# Mutations in a minibinder modelled against CheD

The binder covers a loop-rich surface of the probable chemoreceptor glutamine deamidase CheD from a Bacillota bacterium. This surface combines a glycine-rich turn, exposed hydrophobic side chains and a basic patch. The 84-residue minibinder meets it mainly through helices 2 and 4.

Target sequence: MDNHQIGMAQLLVTKAPGVIRSTGLGSCIGIILYDPFAKVGGMAHAMLPKHRPGRGDNKSKYVDTAIDTMLEDMEALGANRLNIIAKLAGGAQMFPDSDRDSLMVIGSKNIAAAEEHLSSLGIAVVARDVGGHSGRTLELDCRDGTLYIKTVSNETKI

Starting binder sequence: NAEEKVKEYRDKRIHQKAANRLKMRIEDLSEEELEREYDLAKYIYEEFEKEAEKIPQEHLFILRELIEMLGIELKDVRKAKAAQ

Modelled complex:
């Protein structure tokens, strides 16, 4: 079983029996794509909602280019775009008592950008654990597409 | 208890400065602004870490996330300028 770790502004695609883990998701969004027939999965730890030219060539940093890149990499591993589903986790508001205008800007923008881009591509988001006030650790098991989500107070799977 | 509420109020004022940094549009900052904000965020983190048992863990987590975001963007902007 190949265990992979990605950090902020990184992405990785692999196939079963691969596992992809990422820690430290606060306002960043974890974007999971999975083909349950090919057993190919991807995870991106995106930090900004939309690509901007002239700010470097890191496509994994942005929600839109991270999704596009993962789709290309998944197809190269034998995934069929028509079978790919998505799961989202992250985009937290890390100060629980903050007003709606303060820290929600980045997290909420990342959530909205992921939903908008996936919708434009016809990819269904079948599960979500977004927003809230806690940092998340994510682990995708490519054998069955289960996303394990750990916070300081709980563990869940979607 | 009133003592805990007073402490929470003081912590909120300190952390409001950190929260305002998280509202910044990192994608709009120049290299000079990114370097300044990166250095400032690290300074604030180091000050909070000296009193870590008094600071909620999620506040330190937020500052670490912000520092990492600024560092990545600064590195990317420098790389883009060097390629020109």
């Amino acid at each position: 079983m190949d265990n992979h770790q990605i950090g902020m502004a990184q992405l990785l695609v692999t196939k079963a029996p691969g596992v992809i883990r990422s820690t430290g998701l606060g306002s960043c969004i974890g974007i999971i794509l999975y083909d349950p027939f090919a057993k190919v999965g991807g995870m991106a730890h995106a930090m900004l909602p939309k690509h901007r030219p002239g700010r470097g060539d890191n496509k994994s940093k942005y929600v839109d280019t991270a999704i596009d890149t993962m789709l290309e990499d998944m197809e190269a591993l034998g995934a069929n775009r028509l079978n790919i589903i998505a799961k989202l986790a992250g985009g937290a508001q890390m100060f629980p008592d903050s007003d709606r205008d303060s820290l929600m800007v980045i997290g909420s923008k990342n959530i909205a950008a992921a939903e908008e881009h996936l919708s434009s591509l016809g990819i269904a988001v079948v599960a979500r654990d977004v927003g809230g006030h806690s940092g998340r650790t994510l682990e995708l098991d490519c054998r069955d597409g289960t996303l394990y989500i750990k916070t300081v107070s709980n563990e869940t799977k979607i | 208890n009133a003592e805990e509420k007073v402490k929470e109020y003081r912590d909120k004022r300190i952390h409001q400065k950190a929260a305002n940094r998280l509202k910044m549009r990192i994608e709009d900052l120049s290299e000079e602004e990114l370097e300044r904000e990166y250095d400032l965020a690290k300074y604030i983190y180091e000050e909070f870490e000296k009193e870590a048992e008094k600071i909620p863990q999620e506040h330190l987590f937020i500052l670490r996330e912000l520092i990492e975001m600024l560092g990545i963007e600064l590195k990317d902007v420098r790389k883009a300028k060097a390629a020109q």

Every structure and binding outcome described here is computed rather than measured. Mutations are always in the binder, and each mutant is compared with the parent sequence, meaning the best design up to that point.

## 1. p.Ile62Leu

Binder Ile62, in helix 4, rests against target Met94 and Phe95. Binding under p.Ile62Leu is predicted to be roughly preserved, and the parent sequence stays. Leucine keeps Met94 and trades Phe95 for target Gly26, which suggests that the exact shape of this side chain matters little.

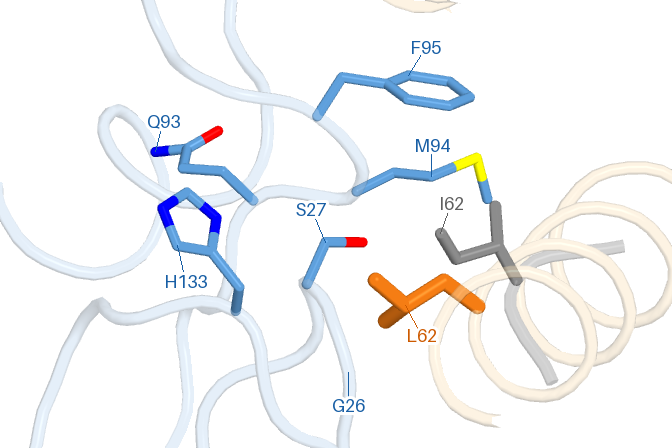
The p.Ile62Leu site with target Gly26, Met94 and Phe95, showing the old side chain in gray, the new one in orange and target residues in blue. Here and below, any dashes link polar atoms that lie close in one sampled model; the description keeps to bonds found in a majority of the models.

## 2. p.Glu65Tyr

Binder Glu65, in helix 4, hydrogen-bonds to the backbone of target Gly26, Ser27 and Cys28 and to the Ser27 side chain. The p.Glu65Tyr mutant is expected to bind less tightly than the parent sequence and is dropped. Tyrosine still bonds to Ser27 and Cys28 and reaches target Met8, but the Gly26 bond disappears, and binder Phe61 loses target Leu25, Gly26 and Gly135. A carboxylate probably suits this turn's backbone amides better than a bulky phenol does.

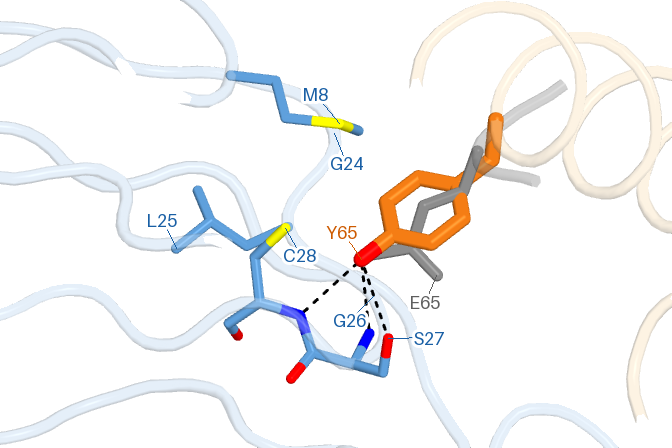
The p.Glu65Tyr site with target Met8, Gly26, Ser27 and Cys28.

## 3. p.Lys23His

Binder Lys23, in helix 2, lies against target Ser102. In the model, p.Lys23His is essentially neutral for binding and is not adopted. Histidine finds no stable partner, and binder Glu27 leaves target Leu48, so both lost contacts seem dispensable here.

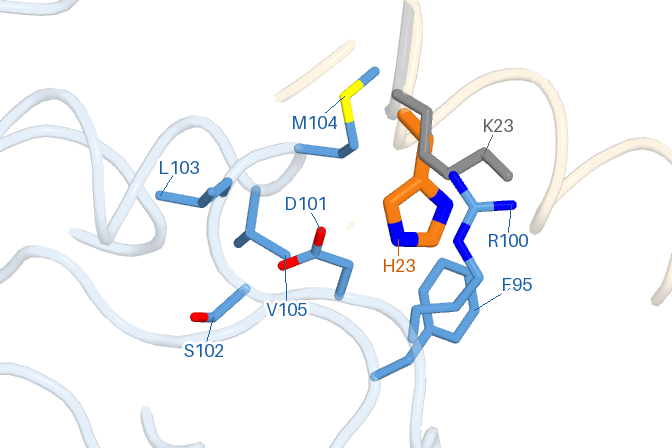
The p.Lys23His site with target Ser102, Leu103 and Val105.

## 4. p.Asp28Arg and p.Asp76Trp

Binder Asp28 (helix 2) forms a salt bridge with target Arg52, and binder Asp76 (helix 4) with target Lys61. Predicted binding under p.Asp28Arg and p.Asp76Trp is severely impaired, and the pair is rejected. The model cannot place this mutant reliably. Removing acids from a basic patch while adding a positive charge is a plausible cause, although neither mutation can be blamed individually.

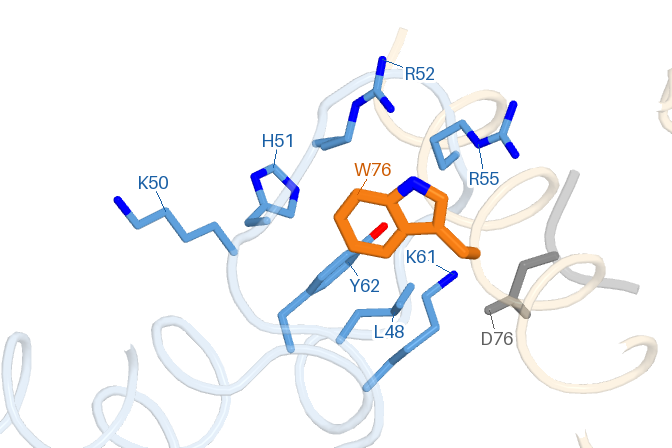
The p.Asp76Trp site, with the mutant laid onto the parent's pose, beside target Arg52, Arg55 and Lys61.

## 5. p.Lys23Asp

This mutation reverses the charge of binder Lys23, the helix 2 residue touching target Ser102. The p.Lys23Asp mutant is predicted to bind about as tightly as the parent sequence, which is retained. Aspartate touches target Val105 instead. Together with the histidine result, this implies little charge preference at position 23 in this parent.

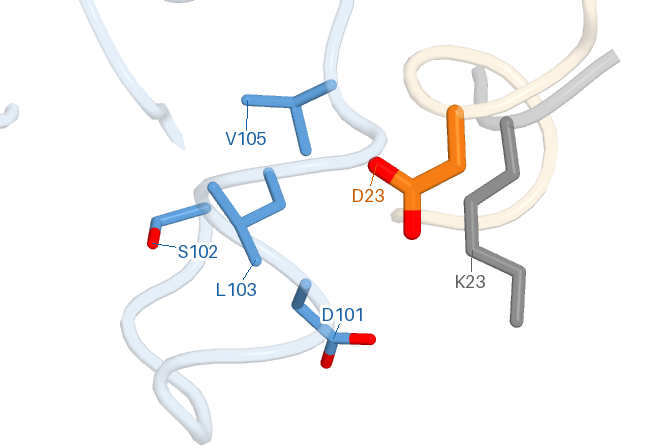
The p.Lys23Asp site with target Ser102 and Val105.

## 6. p.Glu27Ala and p.Glu65Phe

Binder Glu27, in helix 2, contacts target Leu48 and Arg52 and makes backbone hydrogen bonds with Arg52 and Arg55, while binder Glu65 bonds to the target's Gly26–Cys28 turn. Together, p.Glu27Ala and p.Glu65Phe are a computed loss for binding and are discarded. Alanine keeps only the Arg55 bond. Phenylalanine covers the turn and target Met8 without hydrogen bonding, and binder Phe61 loses target Leu25. Either mutation could account for the decline.

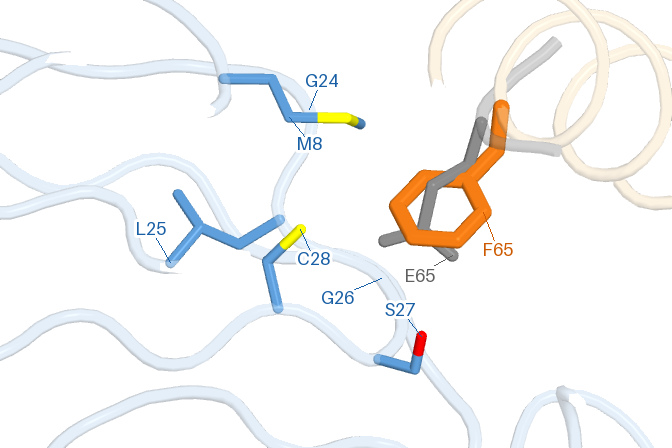
The p.Glu65Phe site with target Met8, Gly26, Ser27 and Cys28.

## 7. p.Glu73Leu

Binder Glu73, in helix 4, forms salt bridges with target Arg55 and Lys61. Modelled binding under p.Glu73Leu is severely impaired, so the parent sequence stands. Leucine makes no lasting target contact, the binder shifts position, and its Glu27 loses target Leu48. The charge pairing at position 73 probably helps hold the binder in place.

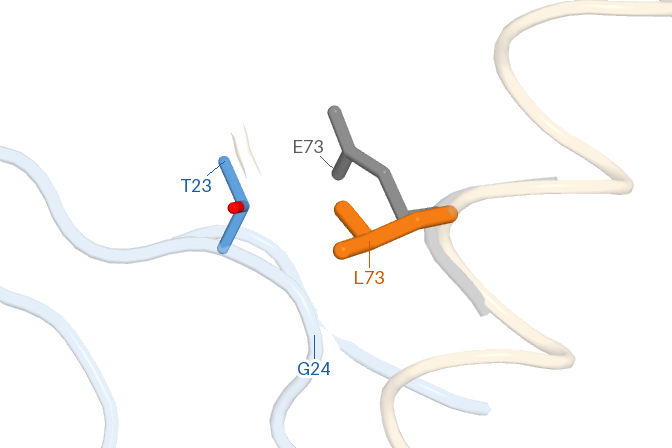
The p.Glu73Leu site, with the old binder laid onto the new pose, beside target Thr23 and Gly24.

## 8. p.Glu65His and p.Ile72Ala

In helix 4, binder Glu65 bonds to the target's turn, and binder Ile72 nestles against target Met8, Ala9 and Met47. The mutant carrying p.Glu65His and p.Ile72Ala is expected to bind far less tightly than the parent sequence and is set aside. No trustworthy binding arrangement emerges. Losing a carboxylate and a hydrophobic contact together may undermine the helix's hold, but their contributions cannot be separated.

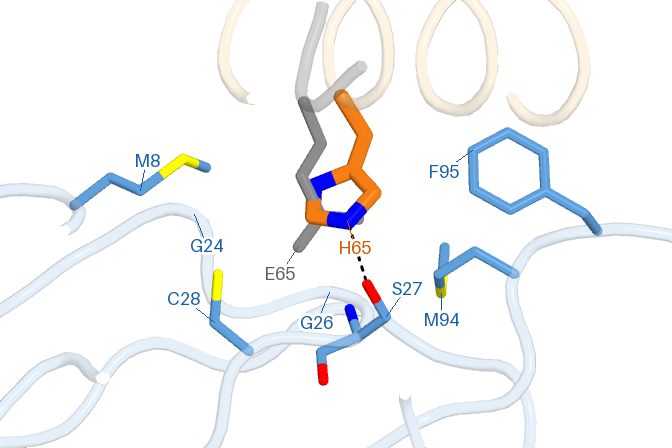
The p.Glu65His site with target Met8, Gly26, Ser27 and Cys28.

## 9. p.Glu65Leu

Here leucine alone replaces binder Glu65, the hydrogen-bonding partner of target Gly26, Ser27 and Cys28. By prediction, p.Glu65Leu is a loss for binding and is not kept. Leucine only grazes target Met8, Gly24 and Gly26. Binder Phe61 loses target Leu25 and Gly26, and binder Glu27 loses target Leu48.

A new backbone hydrogen bond from binder Leu22 to target Leu103 and a salt bridge from binder Arg25 to target Asp101 evidently do not compensate. Every replacement tried at position 65 is consistent with the turn preferring a carboxylate.

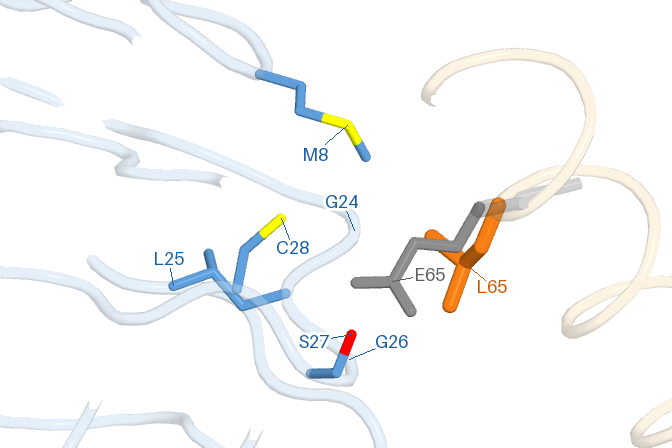
The p.Glu65Leu site with target Met8, Gly24 and Gly26.

## 10. p.Tyr38Leu

Binder Tyr38, in helix 3, has no persistent contact with the target. Binding under p.Tyr38Leu is predicted to improve, and this mutant becomes the parent sequence. Leucine also stays clear of the target, so contacts do not explain the gain. An effect on the binder's own fold is possible.

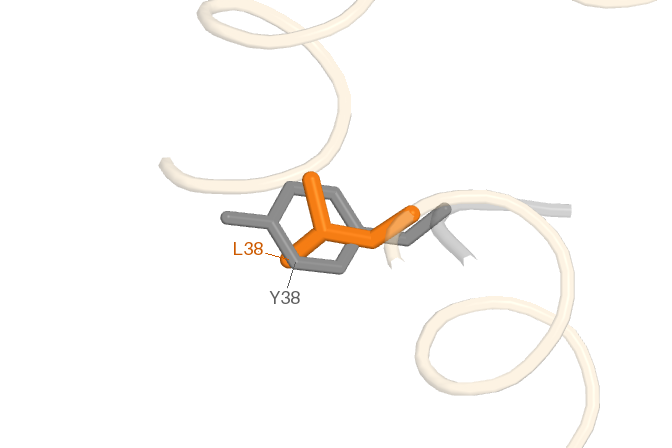
The p.Tyr38Leu site, with no target residue near enough to be drawn.

## 11. p.Ile62Glu

In the current parent, binder Ile62 of helix 4 touches only target Met94. The p.Ile62Glu mutant is expected to bind more tightly than the parent sequence and replaces it. Glutamate still lies against Met94, while binder Lys23 gains a hydrogen bond to target Ser27 and binder Glu58 settles against target Phe95. Position 62 apparently needs no strongly hydrophobic residue, and the benefit may come from these adjustments elsewhere.

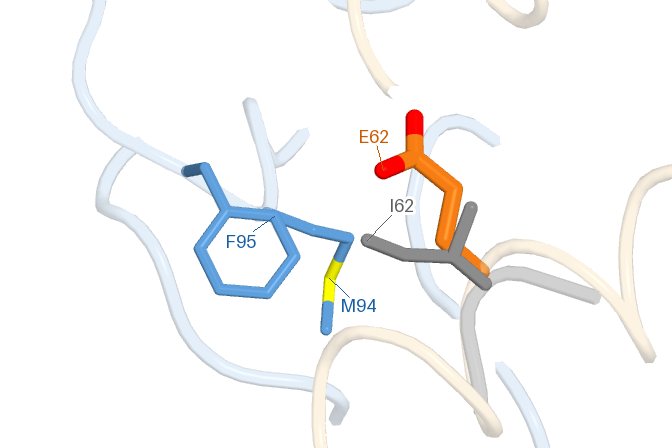
The p.Ile62Glu site with target Met94 and Phe95.

## 12. p.Pro56Glu

Binder Pro56 sits in the loop before helix 4 and makes no stable target contact. The model treats p.Pro56Glu as a large loss for binding, and it is rejected. Glutamate finds no partner either, and the salt bridge between binder Lys17 and target Asp99 disappears. That alone hardly explains so large an effect; proline's rigidity may help position helix 4.

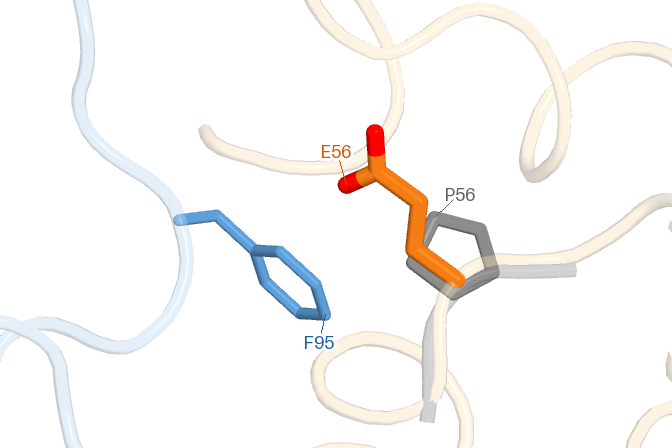
The p.Pro56Glu site with target Phe95.

## 13. p.Glu27Asp and p.Glu73Trp

Binder Glu27 now contacts target Leu48, Arg52 and Tyr62, with a hydrogen bond to Tyr62 and a backbone bond with Arg55. Binder Glu73 pairs with target Arg55 and Lys61. Predicted binding under p.Glu27Asp and p.Glu73Trp is severely impaired, and neither is carried forward.

Aspartate loses Leu48 but gains a salt bridge with Arg55. Tryptophan lies against target Met47, Leu48 and Lys61 and cannot form salt bridges. Among other rearrangements, binder Glu65 loses its bond to target Cys28, and binder Glu58 leaves target Phe95. The result fits a need for an acid at position 73, as with leucine, although this pair does not isolate it.

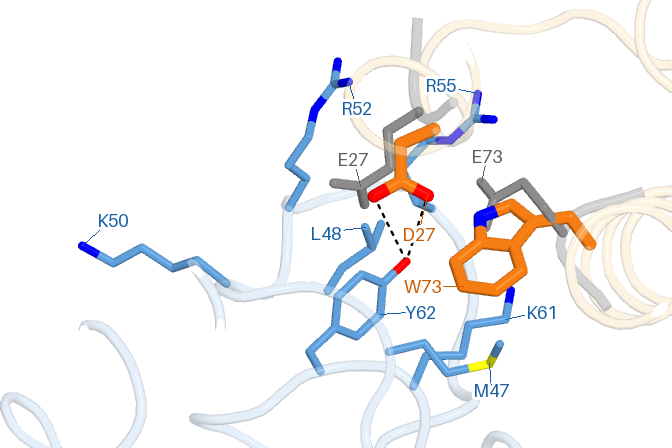
The p.Glu27Asp and p.Glu73Trp sites with target Met47, Leu48, Arg52, Arg55, Lys61 and Tyr62.

## 14. p.Lys12Pro and p.Gly71Ser

Neither binder Lys12 (helix 2) nor binder Gly71 (helix 4) touches the target consistently. The mutant with p.Lys12Pro and p.Gly71Ser is computed to bind more tightly than the parent sequence and takes its place. Proline meets target Phe95, while serine remains out of contact. Binder Gln16 gains a hydrogen bond to the backbone of target Met94, and binder Ile26 loses its backbone bond with target Arg55. Better coverage of Phe95 or a steadier helix 4 could contribute, but the credit cannot be assigned.

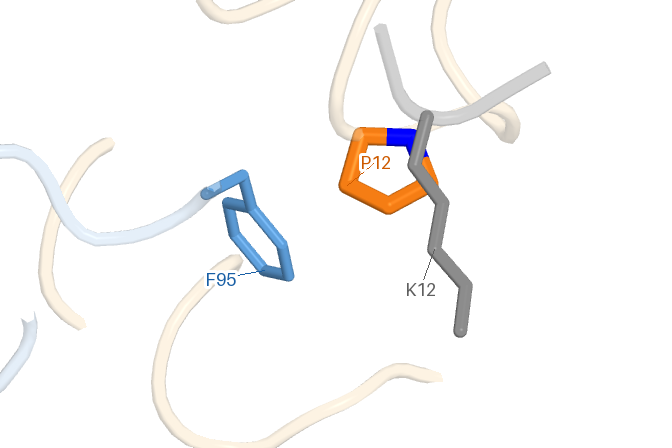
The p.Lys12Pro site with target Phe95.

## 15. p.Asn20Leu

Binder Asn20, in helix 2, hydrogen-bonds to the backbone of target Met104 and Ile106 and touches Val105. In the prediction, p.Asn20Leu is a loss for binding and is not adopted. Leucine keeps only the Val105 contact, and binder Gln16 loses its bond to target Met94. The exposed target backbone probably needs the polar partner that asparagine's amide supplies.

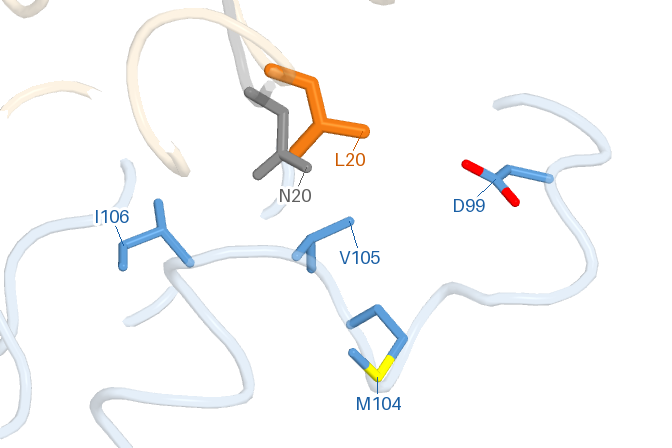
The p.Asn20Leu site with target Met104, Val105 and Ile106.

## The resulting design

The best design is mutant 14, which carries p.Lys12Pro, p.Tyr38Leu, p.Ile62Glu and p.Gly71Ser. Its interface is modelled with confidence, and its predicted binding is far better than that of the starting design.

Final binder sequence: NAEEKVKEYRDPRIHQKAANRLKMRIEDLSEEELERELDLAKYIYEEFEKEAEKIPQEHLFELRELIEMLSIELKDVRKAKAAQ

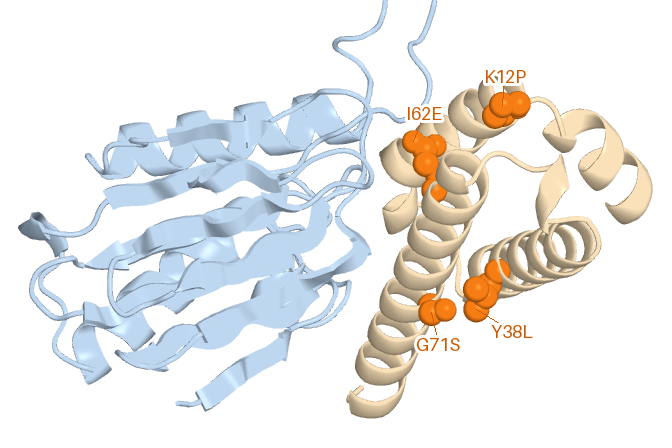
The whole final complex, with the target in pale blue, the binder in pale orange and side chains that differ from the start as orange spheres.

## What the predictions favor

The predictions favor polar side chains matched to specific target features: binder Glu65 at the Gly26–Cys28 turn, binder Glu73 against Arg55 and Lys61, and binder Asn20 along the backbone of Met104 and Ile106. Binder Asp28 and Asp76 also complement the basic patch, and binder Glu27 lies against it, although these were changed only in double mutants.

Nonpolar contacts surround these anchors. Binder Phe61 covers target Gly24–Gly26, Met94 and Gly135, binder Met69 and Ile72 meet target Met8 and Met47, and binder Pro12 touches target Phe95. None was tested individually. Binder position 23 tolerated histidine and aspartate in the starting design, and position 62 accepts leucine but does better with glutamate.

The predictions disfavor replacing the polar anchors with hydrophobic or aromatic residues, even where new packing results, and stripping acids from the face that meets the basic patch. Binder residues outside the interface also count, with leucine favored over tyrosine at position 38 and proline over glutamate at position 56.